The target is mitochondrial glutaredoxin-related protein 5, an animal protein involved in handling iron-sulfur clusters.

Target sequence: MNTLIRSTARCFRAGAVLNIPQVDRHLPYASARLMCSADIEKNVAEMVKKDKVVVFMKGTPAQPMCGFSNAVVQILRMHGVDDYASYNVLEDQDIRQGVKTFSNWPTIPQVFFNGEFVGGCDILLQMHQNGDLVDEFKKLGISSALLDAEQESK

Starting binder, a helical miniprotein of 70 residues: QRNFAEEFREDAKGYSKEQLKAMFESMKELMGGFTPEQMEAYERNGNLELMREMREFFEQMTRLMKEFLQ

This is the structural model for those sequences.
């Protein structure tokens, strides 16, 4: 029992890997939170794989808290895509910073398709305008509500 | 609402002026309306009020971006 006590937690020497993704051995004691960037990035890497479409945003799709985040939500709604995982970065500063480090992208929102970073608001706007977004959804097995219109407009 | 504008300014600082100008032009095109085909597809999956809400939102965004770029 005392390994953990070693409080050598400070010395986490290297990293032994935790079996449980819970922080620090599943103890929700009010104990120190480890701000290890590697643990945060590992967590983000799992989050981006939760769904075919994953969005990190300010607020929620029902109540966006920033215009850039809402723009992504609205673009997805235009395509009829409303069944996706979203994470509100305002509720967790470690995730907010971690996703920026993970993607090497400095702004929120951030959009992932099949665990692959696609871009933020600017990229989704561009992909929507040039018709690429319909094709990307098709690759995901998602039929965009705009599929017929885009094919006929081209 | 008011936090909406503050969060906008915070995130806008992460884009270059060229990126913001490109986004501004793209949103202006969206405000020009959907094609008849897009409107029909959208009506099948949603409603016309949703289209109005989207247009109003993109109008708000273009105003904020214009002010920020001034």
């Amino acid at each position: 029992m005392n390994t953990l006590i070693r409080s050598t937690a400070r010395c986490f020497r290297a990293g032994a890997v935790l079996n449980i993704p819970q922080v620090d051995r599943h103890l929700p004691y009010a104990s120190a939170r480890l701000m290890c960037s590697a643990d945060i990035e590992k967590n983000v890497a799992e989050m981006v794989k939760k769904d075919k479409v994953v969005v990190f945003m300010k607020g929620t799709p029902a109540q966006p808290m920033c215009g850039f985040s809402n723009a992504v939500v609205q673009i997805l709604r235009m395509h009829g895509v409303d069944d996706y995982a979203s994470y509100n970065v305002l509720e967790d500063q470690d995730i907010r910073q971690g996703v920026k480090t993970f993607s090497n992208w400095p702004t929120i929102p951030q959009v992932f398709f099949n665990g692959e970073f696609v871009g933020g608001c600017d990229i989704l706007l561009q992909m929507h305008q040039n018709g690429d977004l319909v094709d990307e959804f098709k690759k995901l097995g998602i039929s965009s509500a705009l599929l017929d219109a885009e094919q006929e407009s081209k | 609402q008011r936090n909406f504008a503050e969060e906008f300014r915070e995130d806008a600082k992460g884009y270059s002026k060229e990126q913001l100008k490109a986004m501004f032009e793209s949103m202006k095109e969206l405000m020009g309306g959907f094609t008849p085909e897009q409107m029909e597809a959208y009506e099948r999956n949603g409603n016309l009020e949703l289209m109005r809400e989207m247009r109003e939102f993109f109008e708000q965004m273009t105003r904020l971006m214009k002010e920020f770029l001034q």

The site surrounds target C66, G67 and F68, with basic K58 and R96 nearby, and extends across helices bearing M78 and L125. Every structure and verdict here is computed rather than measured. Each mutant is made from the best design so far, the parent sequence, and is set aside unless it improves on it.

Problem: Binder F4 lies against target M65, C66 and G67, L30 and F34 against target M78, and F57 against target G67, N70, A71 and Q74. Would you expect F4→L + L30→S + F34→Y + F57→D to loosen the hold?

Solution: Yes, the predicted hold is far looser, and no reliable pose emerges. Burying aspartate where a ring sat is plausibly costly, though any of the replacements could contribute.

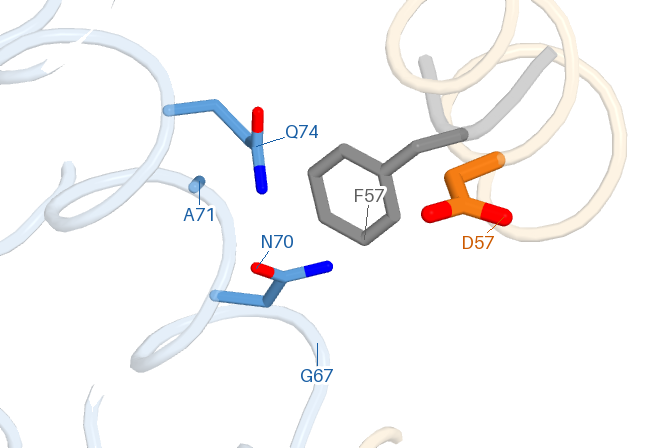
F57→D by target G67, N70, A71 and Q74, overlaid on the parent's pose, with the old side chain gray, the new orange and the target blue. Here and below, any dashes link polar atoms that lie close in one sampled model; the text goes by what most predictions agree on, which may be fewer bonds.

Problem: Binder M23 nestles among target F68, C121, D122 and L125. What does M23→F do to binding?

Solution: It impairs predicted binding. Phenylalanine keeps the same neighbors, and binder E53 even gains a salt bridge to target R77, so contacts do not explain the loss. Flexible methionine may simply fit better than a rigid ring.

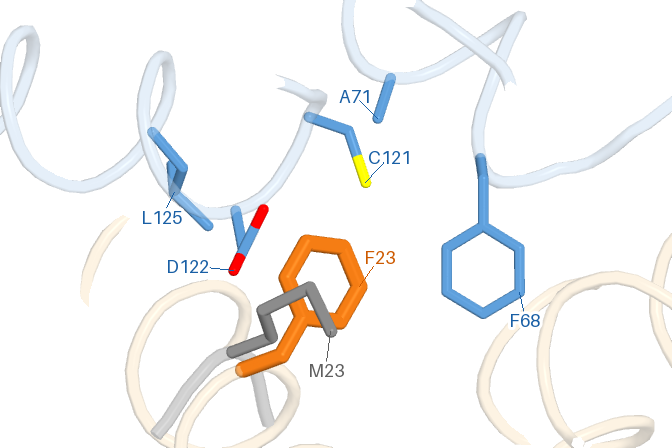
M23→F among target F68, C121, D122 and L125.

Problem: Binder S26 rests on target L125. Would S26→D likely compromise the hold?

Solution: Yes, the modelled hold weakens. Aspartate still meets L125, a backbone hydrogen bond forms with target Q129, and binder E53 pairs with target R77. Perhaps these cannot repay the cost of a charge beside leucine.

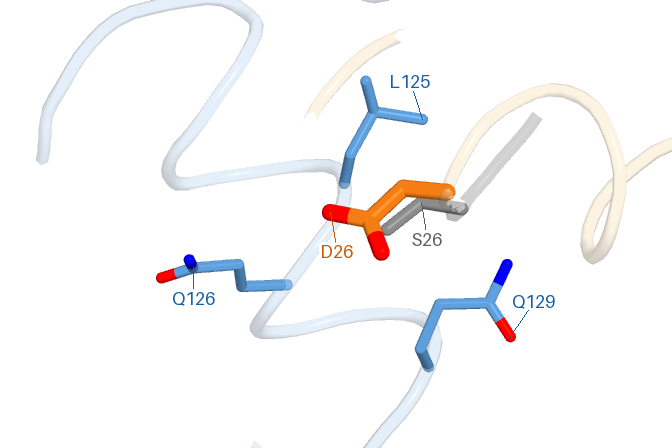
S26→D beside target L125, Q126 and Q129.

Problem: Binder E7 pairs with target K58, while M23, F34 and Q38 touch target F68, M78 and L146 respectively. How does E7→D + M23→F + F34→S + Q38→M compare with the parent sequence?

Solution: It is predicted to underperform badly, with no dependable pose. M23→F is already unfavorable alone, and serine probably leaves target M78 less covered.

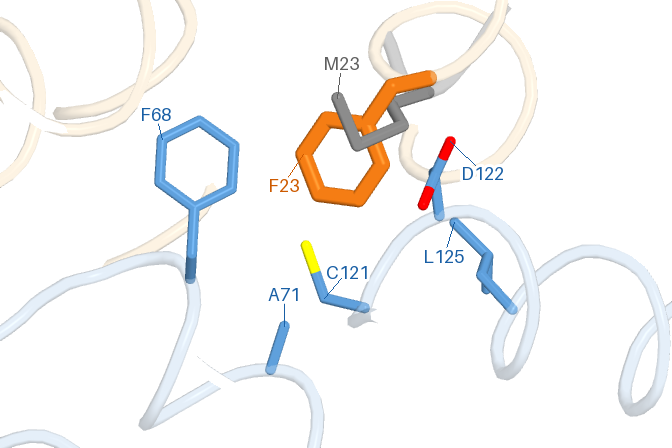
M23→F with target F68, C121, D122 and L125.

Problem: Binder L20 contacts target F68 and S26 target L125, while N3 and N45 only graze target M65 and A145. Would you expect N3→A + L20→Q + S26→G + N45→E to loosen the hold?

Solution: Yes, it loosens in the model. A3, Q20 and E45 make no lasting contact, and G26 only brushes target L125 and Q129. Thinner nonpolar packing may be responsible, although binder L30 gains target I75.

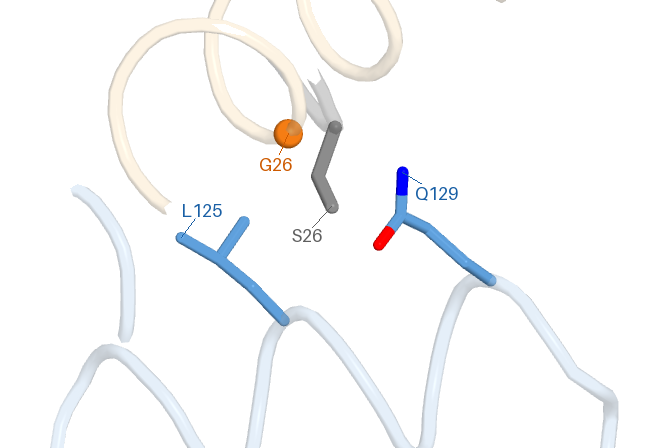
S26→G near target L125 and Q129.

Problem: Binder F8 and L20 meet target F68, E37 meets target A149, and F58 meets target A71 and Q74. What does F8→M + L20→P + E37→D + F58→Y do to binding?

Solution: Predicted binding suffers severely, and the pose is uncertain. Proline lacks the backbone NH that a helix uses for hydrogen bonding, so it may distort the second helix, but it is not tested alone.

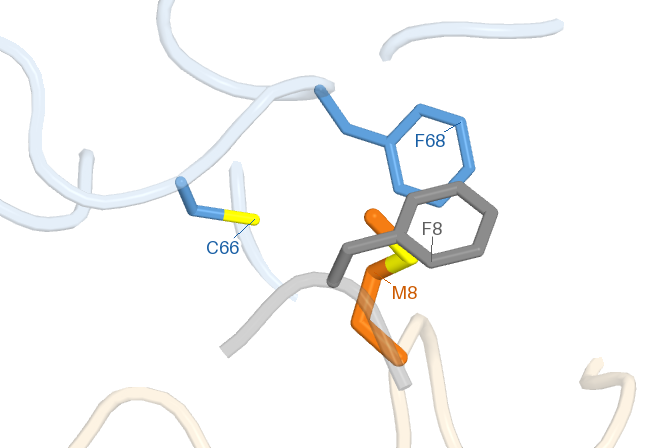
F8→M near target C66 and F68.

Problem: Binder F4 covers target M65 through G67, E10 forms salt bridges with target K58 and R96, and L30 touches target M78 and H128. Would F4→M + E10→I + L30→V likely compromise the hold?

Solution: Yes, greatly, according to the prediction, which finds no trustworthy pose. Isoleucine cannot pair with basic residues, and the smaller side chains at 4 and 30 may pack less fully.

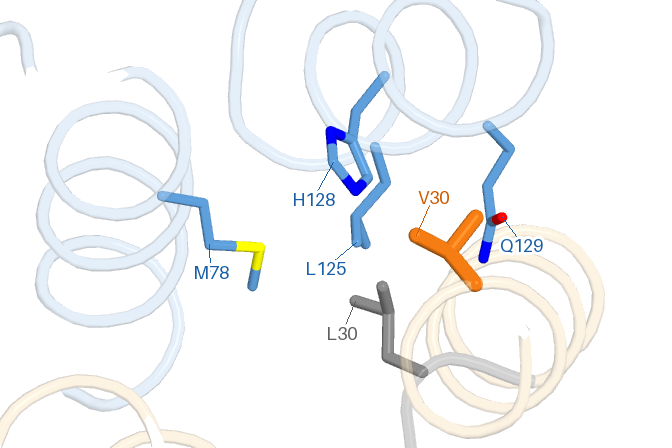
L30→V by target M78, L125 and H128, overlaid on the parent's pose.

Problem: Binder E7 pairs with target K58, Y15 leans on target F68 and hydrogen-bonds to target T107, and F57 lies over target G67 and A71. How does E7→Q + Y15→K + F57→I compare with the parent sequence?

Solution: It falls far short in the model, with no settled pose. An acid and two rings go together, so both charge pairing and packing probably suffer.

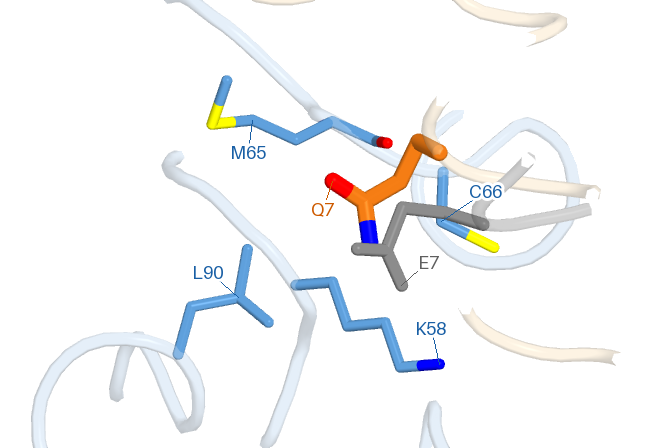
E7→Q near target K58, M65 and C66.

Problem: Binder N3 grazes target M65, D11 pairs with target K58, Y15 touches target F68 and T107, and F57 covers target G67. Would you expect N3→I + D11→M + Y15→K + F57→S to loosen the hold?

Solution: Yes, the computed hold is far weaker, again without a credible pose. Every mutant lacking F57 fares this way, suggesting that the ring matters, though each carries other replacements.

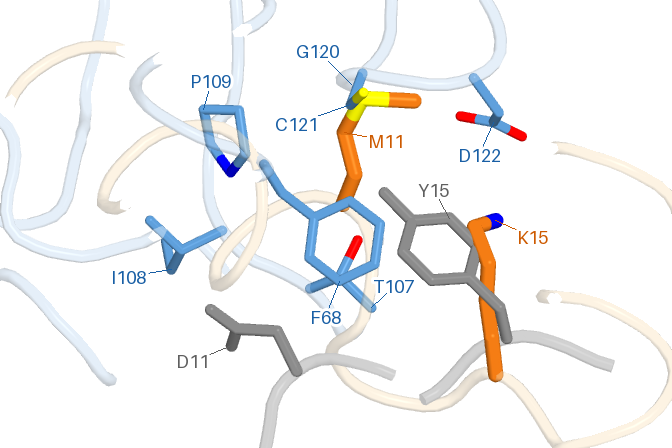
D11→M + Y15→K near target F68, T107 and D122, overlaid on the parent's pose.

Problem: Binder N47, in the fourth helix, has no persistent contact with the target. What does N47→L do to binding?

Solution: It greatly enhances predicted binding, and this mutant becomes the parent sequence. Leucine only lightly touches target R77, M78, G80 and A145. Nearby, however, binder A41 meets target L146, R44 pairs with target D148, and N45 hydrogen-bonds to the backbone of target A145, while binder L20 leaves target F68. A nonpolar side chain here may help seat the third helix against the target's C-terminal region.

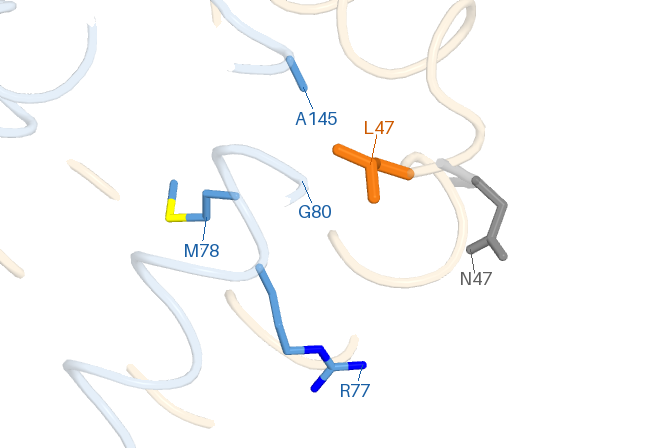
N47→L by target R77, M78, G80 and A145, with the earlier binder overlaid on the mutant's pose.

Problem: Binder F4 lies on target M65, C66 and G67, G14 skims target P106 and T107, and L50 touches target R77. Would F4→W + G14→E + L50→Y likely compromise the hold?

Solution: Unlikely; the predicted hold tightens greatly, giving a new parent sequence. W4 spans target P64, C66, G67 and N70, and Y50 stays on R77. E14 forms salt bridges with target K58 and R96 as binder E7 gives them up. Broader rings and a well-placed acid could each help, but their shares cannot be separated.

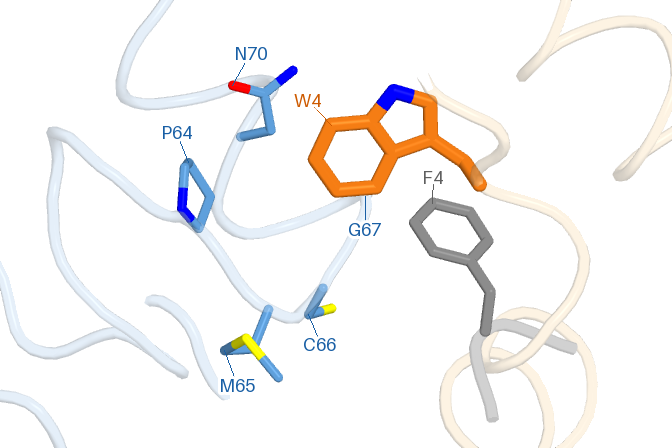
F4→W by target P64, C66, G67 and N70, with the earlier binder overlaid on the mutant's pose.

Problem: Binder E29 touches target Q129, Y42 touches target M78 and L146, N45 hydrogen-bonds to target A145, and the binder's own M65 grazes target F68. How does E29→P + Y42→F + N45→H + M65→L compare with the parent sequence?

Solution: It is predicted to do better and becomes the parent sequence. P29 and F42 keep their partners, H45 rests on A145 without the hydrogen bond, and L65 now packs against F68. A snugger nonpolar fit may explain the gain, though no replacement is isolated.

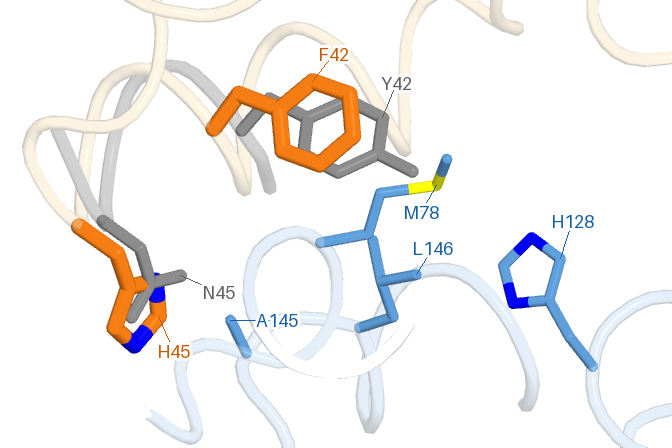
Y42→F + N45→H near target M78, A145 and L146.

Problem: Binder E49 makes no regular contact with the target. Would you expect E49→G to loosen the hold?

Solution: No, the modelled hold is about the same, so the parent sequence stays. Glycine makes no contact either, and the helix apparently tolerates its flexibility.

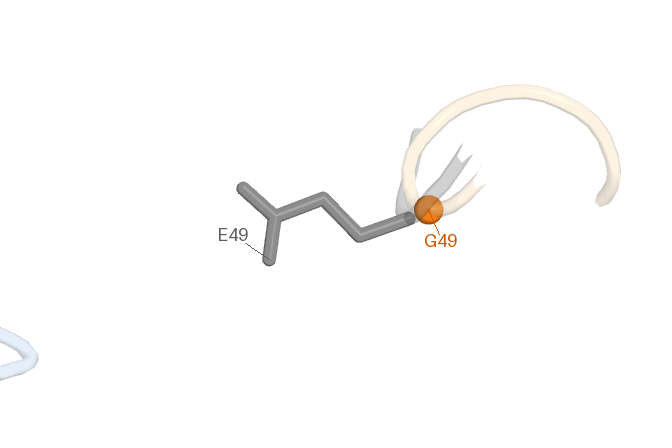
E49→G, with no target residue close enough to draw.

Problem: Binder E14 pairs with target K58 and R96, L30 touches target M78, H45 touches target A145, and L47 brushes target R77 and M78. What does E14→D + L30→N + H45→V + L47→N do to binding?

Solution: It sharply impairs predicted binding. D14 loses its salt bridges, probably because aspartate is too short. N30 and V45 lose contact, N47 only grazes R77, and binder F42 leaves target L146. Undoing the helpful leucine at 47 likely adds to the loss.

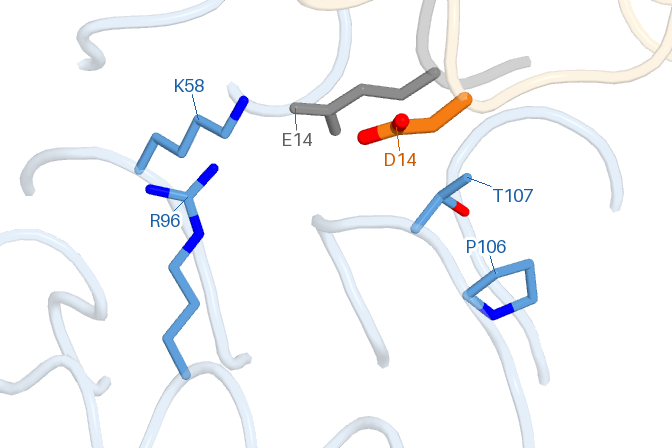
E14→D near target K58, R96, P106 and T107.

Problem: Binder E37 touches target A149 and lies near the like charge of target E152. Would E37→G likely compromise the hold?

Solution: Unlikely; the predicted hold hardly changes, and the parent sequence stands. Glycine only skims A149, so lost packing and relieved repulsion may cancel.

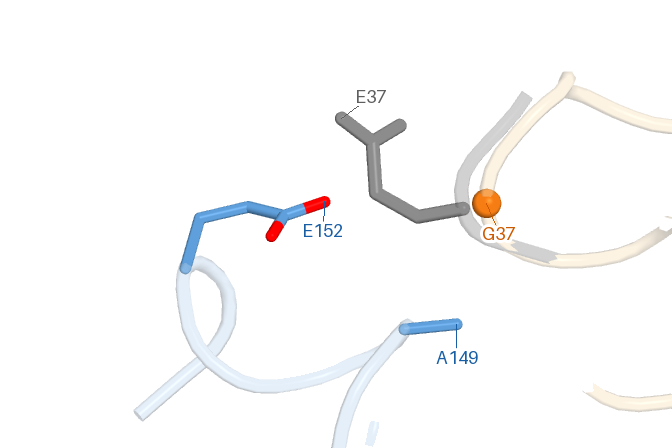
E37→G beside target A149 and E152.

Problem: Binder R2 hydrogen-bonds to the backbone of target P64, E14 pairs with target K58 and R96, M27 touches target L125, and F42 touches target M78 and L146. How does R2→A + E14→Q + M27→V + F42→Q compare with the parent sequence?

Solution: It is computed to do far worse. A2 loses contact and Q14 forms no salt bridge. V27 keeps L125, while Q42 keeps L146 but trades packing on M78 for a hydrogen bond to its backbone. Together with the aspartate mutant, this suggests position 14 needs both length and charge, though neither is a clean test.

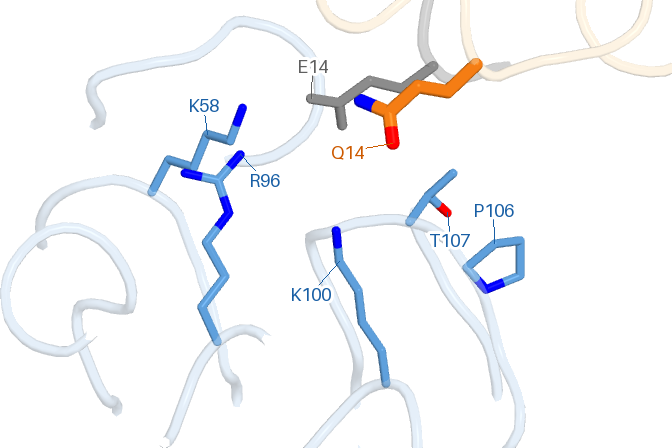
E14→Q near target K58, R96, K100 and T107.

Problem: Binder S26 rests on target L125, with a backbone hydrogen bond to target Q129. Would you expect S26→L to loosen the hold?

Solution: No, the predicted hold is essentially unchanged, and the mutant is not kept. Leucine retains those contacts and adds packing on target Q126 and Q129, but binder P29 leaves Q129, perhaps offsetting the gain.

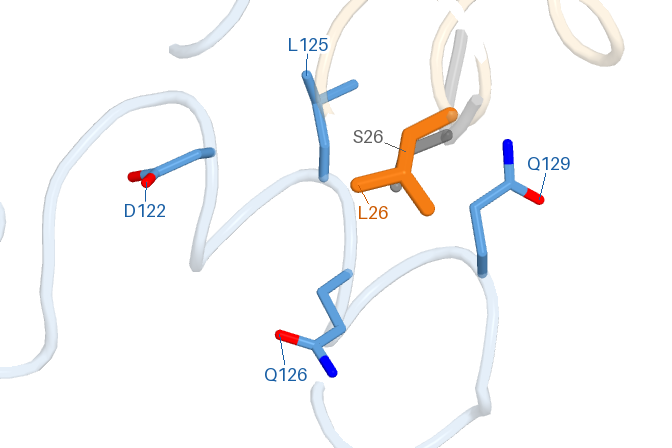
S26→L beside target L125, Q126 and Q129.

Problem: Binder N3 has no stable contact, S26 meets target L125 and Q129, and E37 meets target A149. What does N3→P + S26→L + E37→G do to binding?

Solution: It leaves predicted binding about level, so the parent sequence remains. L26 and G37 behave as they do alone. Binder P3 and W4 gain target M65, but W4 loses target N70, apparently an even exchange.

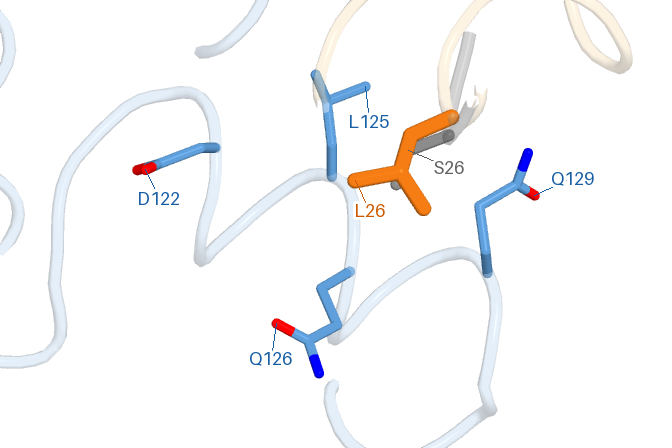
S26→L with target D122, L125, Q126 and Q129.

Problem: Binder Y15 lies on target F68 and T107 and hydrogen-bonds to the backbone of target I108, R44 grazes target D148, and Y50 touches target R77. Would Y15→T + R44→K + Y50→Q likely compromise the hold?

Solution: Yes, the predicted hold weakens. K44 and Q50 keep their neighbors, but T15 only brushes F68 and T107 and loses the hydrogen bond, while binder A12 also leaves F68. Losing tyrosine's ring and reach at 15 is a plausible, unproven cause.

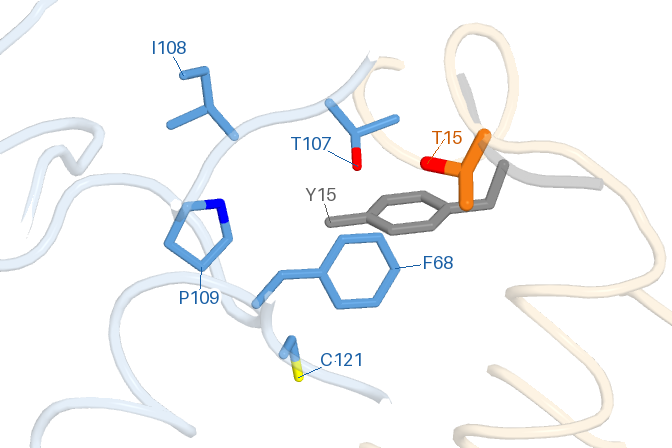
Y15→T near target F68, T107 and I108.

The best design carries F4→W + G14→E + E29→P + Y42→F + N45→H + N47→L + L50→Y + M65→L. It is predicted to bind far better than the start, with a confidently modelled interface.

Final sequence: QRNWAEEFREDAKEYSKEQLKAMFESMKPLMGGFTPEQMEAFERHGLLEYMREMREFFEQMTRLLKEFLQ

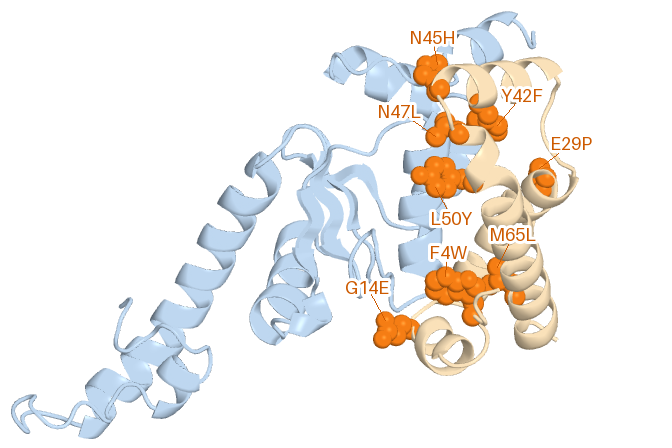
The final complex, with the target pale blue, the binder pale orange and the side chains that differ from the start as orange spheres.

The predictions favor nonpolar cover for target F68, supplied by binder F8, A12, Y15, L20, M23, M61 and L65, and for target M78, supplied by L30, F34, F42, M54 and F58. Broad rings at binder positions 4 and 57 appear to suit the surface around target G67, while binder D11 and E14 complement target K58, with E14 also reaching R96. The clearest individual preferences are leucine over asparagine at 47 and methionine over phenylalanine at 23.

The predictions disfavor aspartate at binder position 26. More tentatively, since these replacements come in groups, they disfavor shortening or neutralizing E14, removing the rings at 15 and 57, shrinking L30 and putting proline at 20. Glycine at 37 or 49 and leucine at 26 are tolerated, but bring no predicted gain.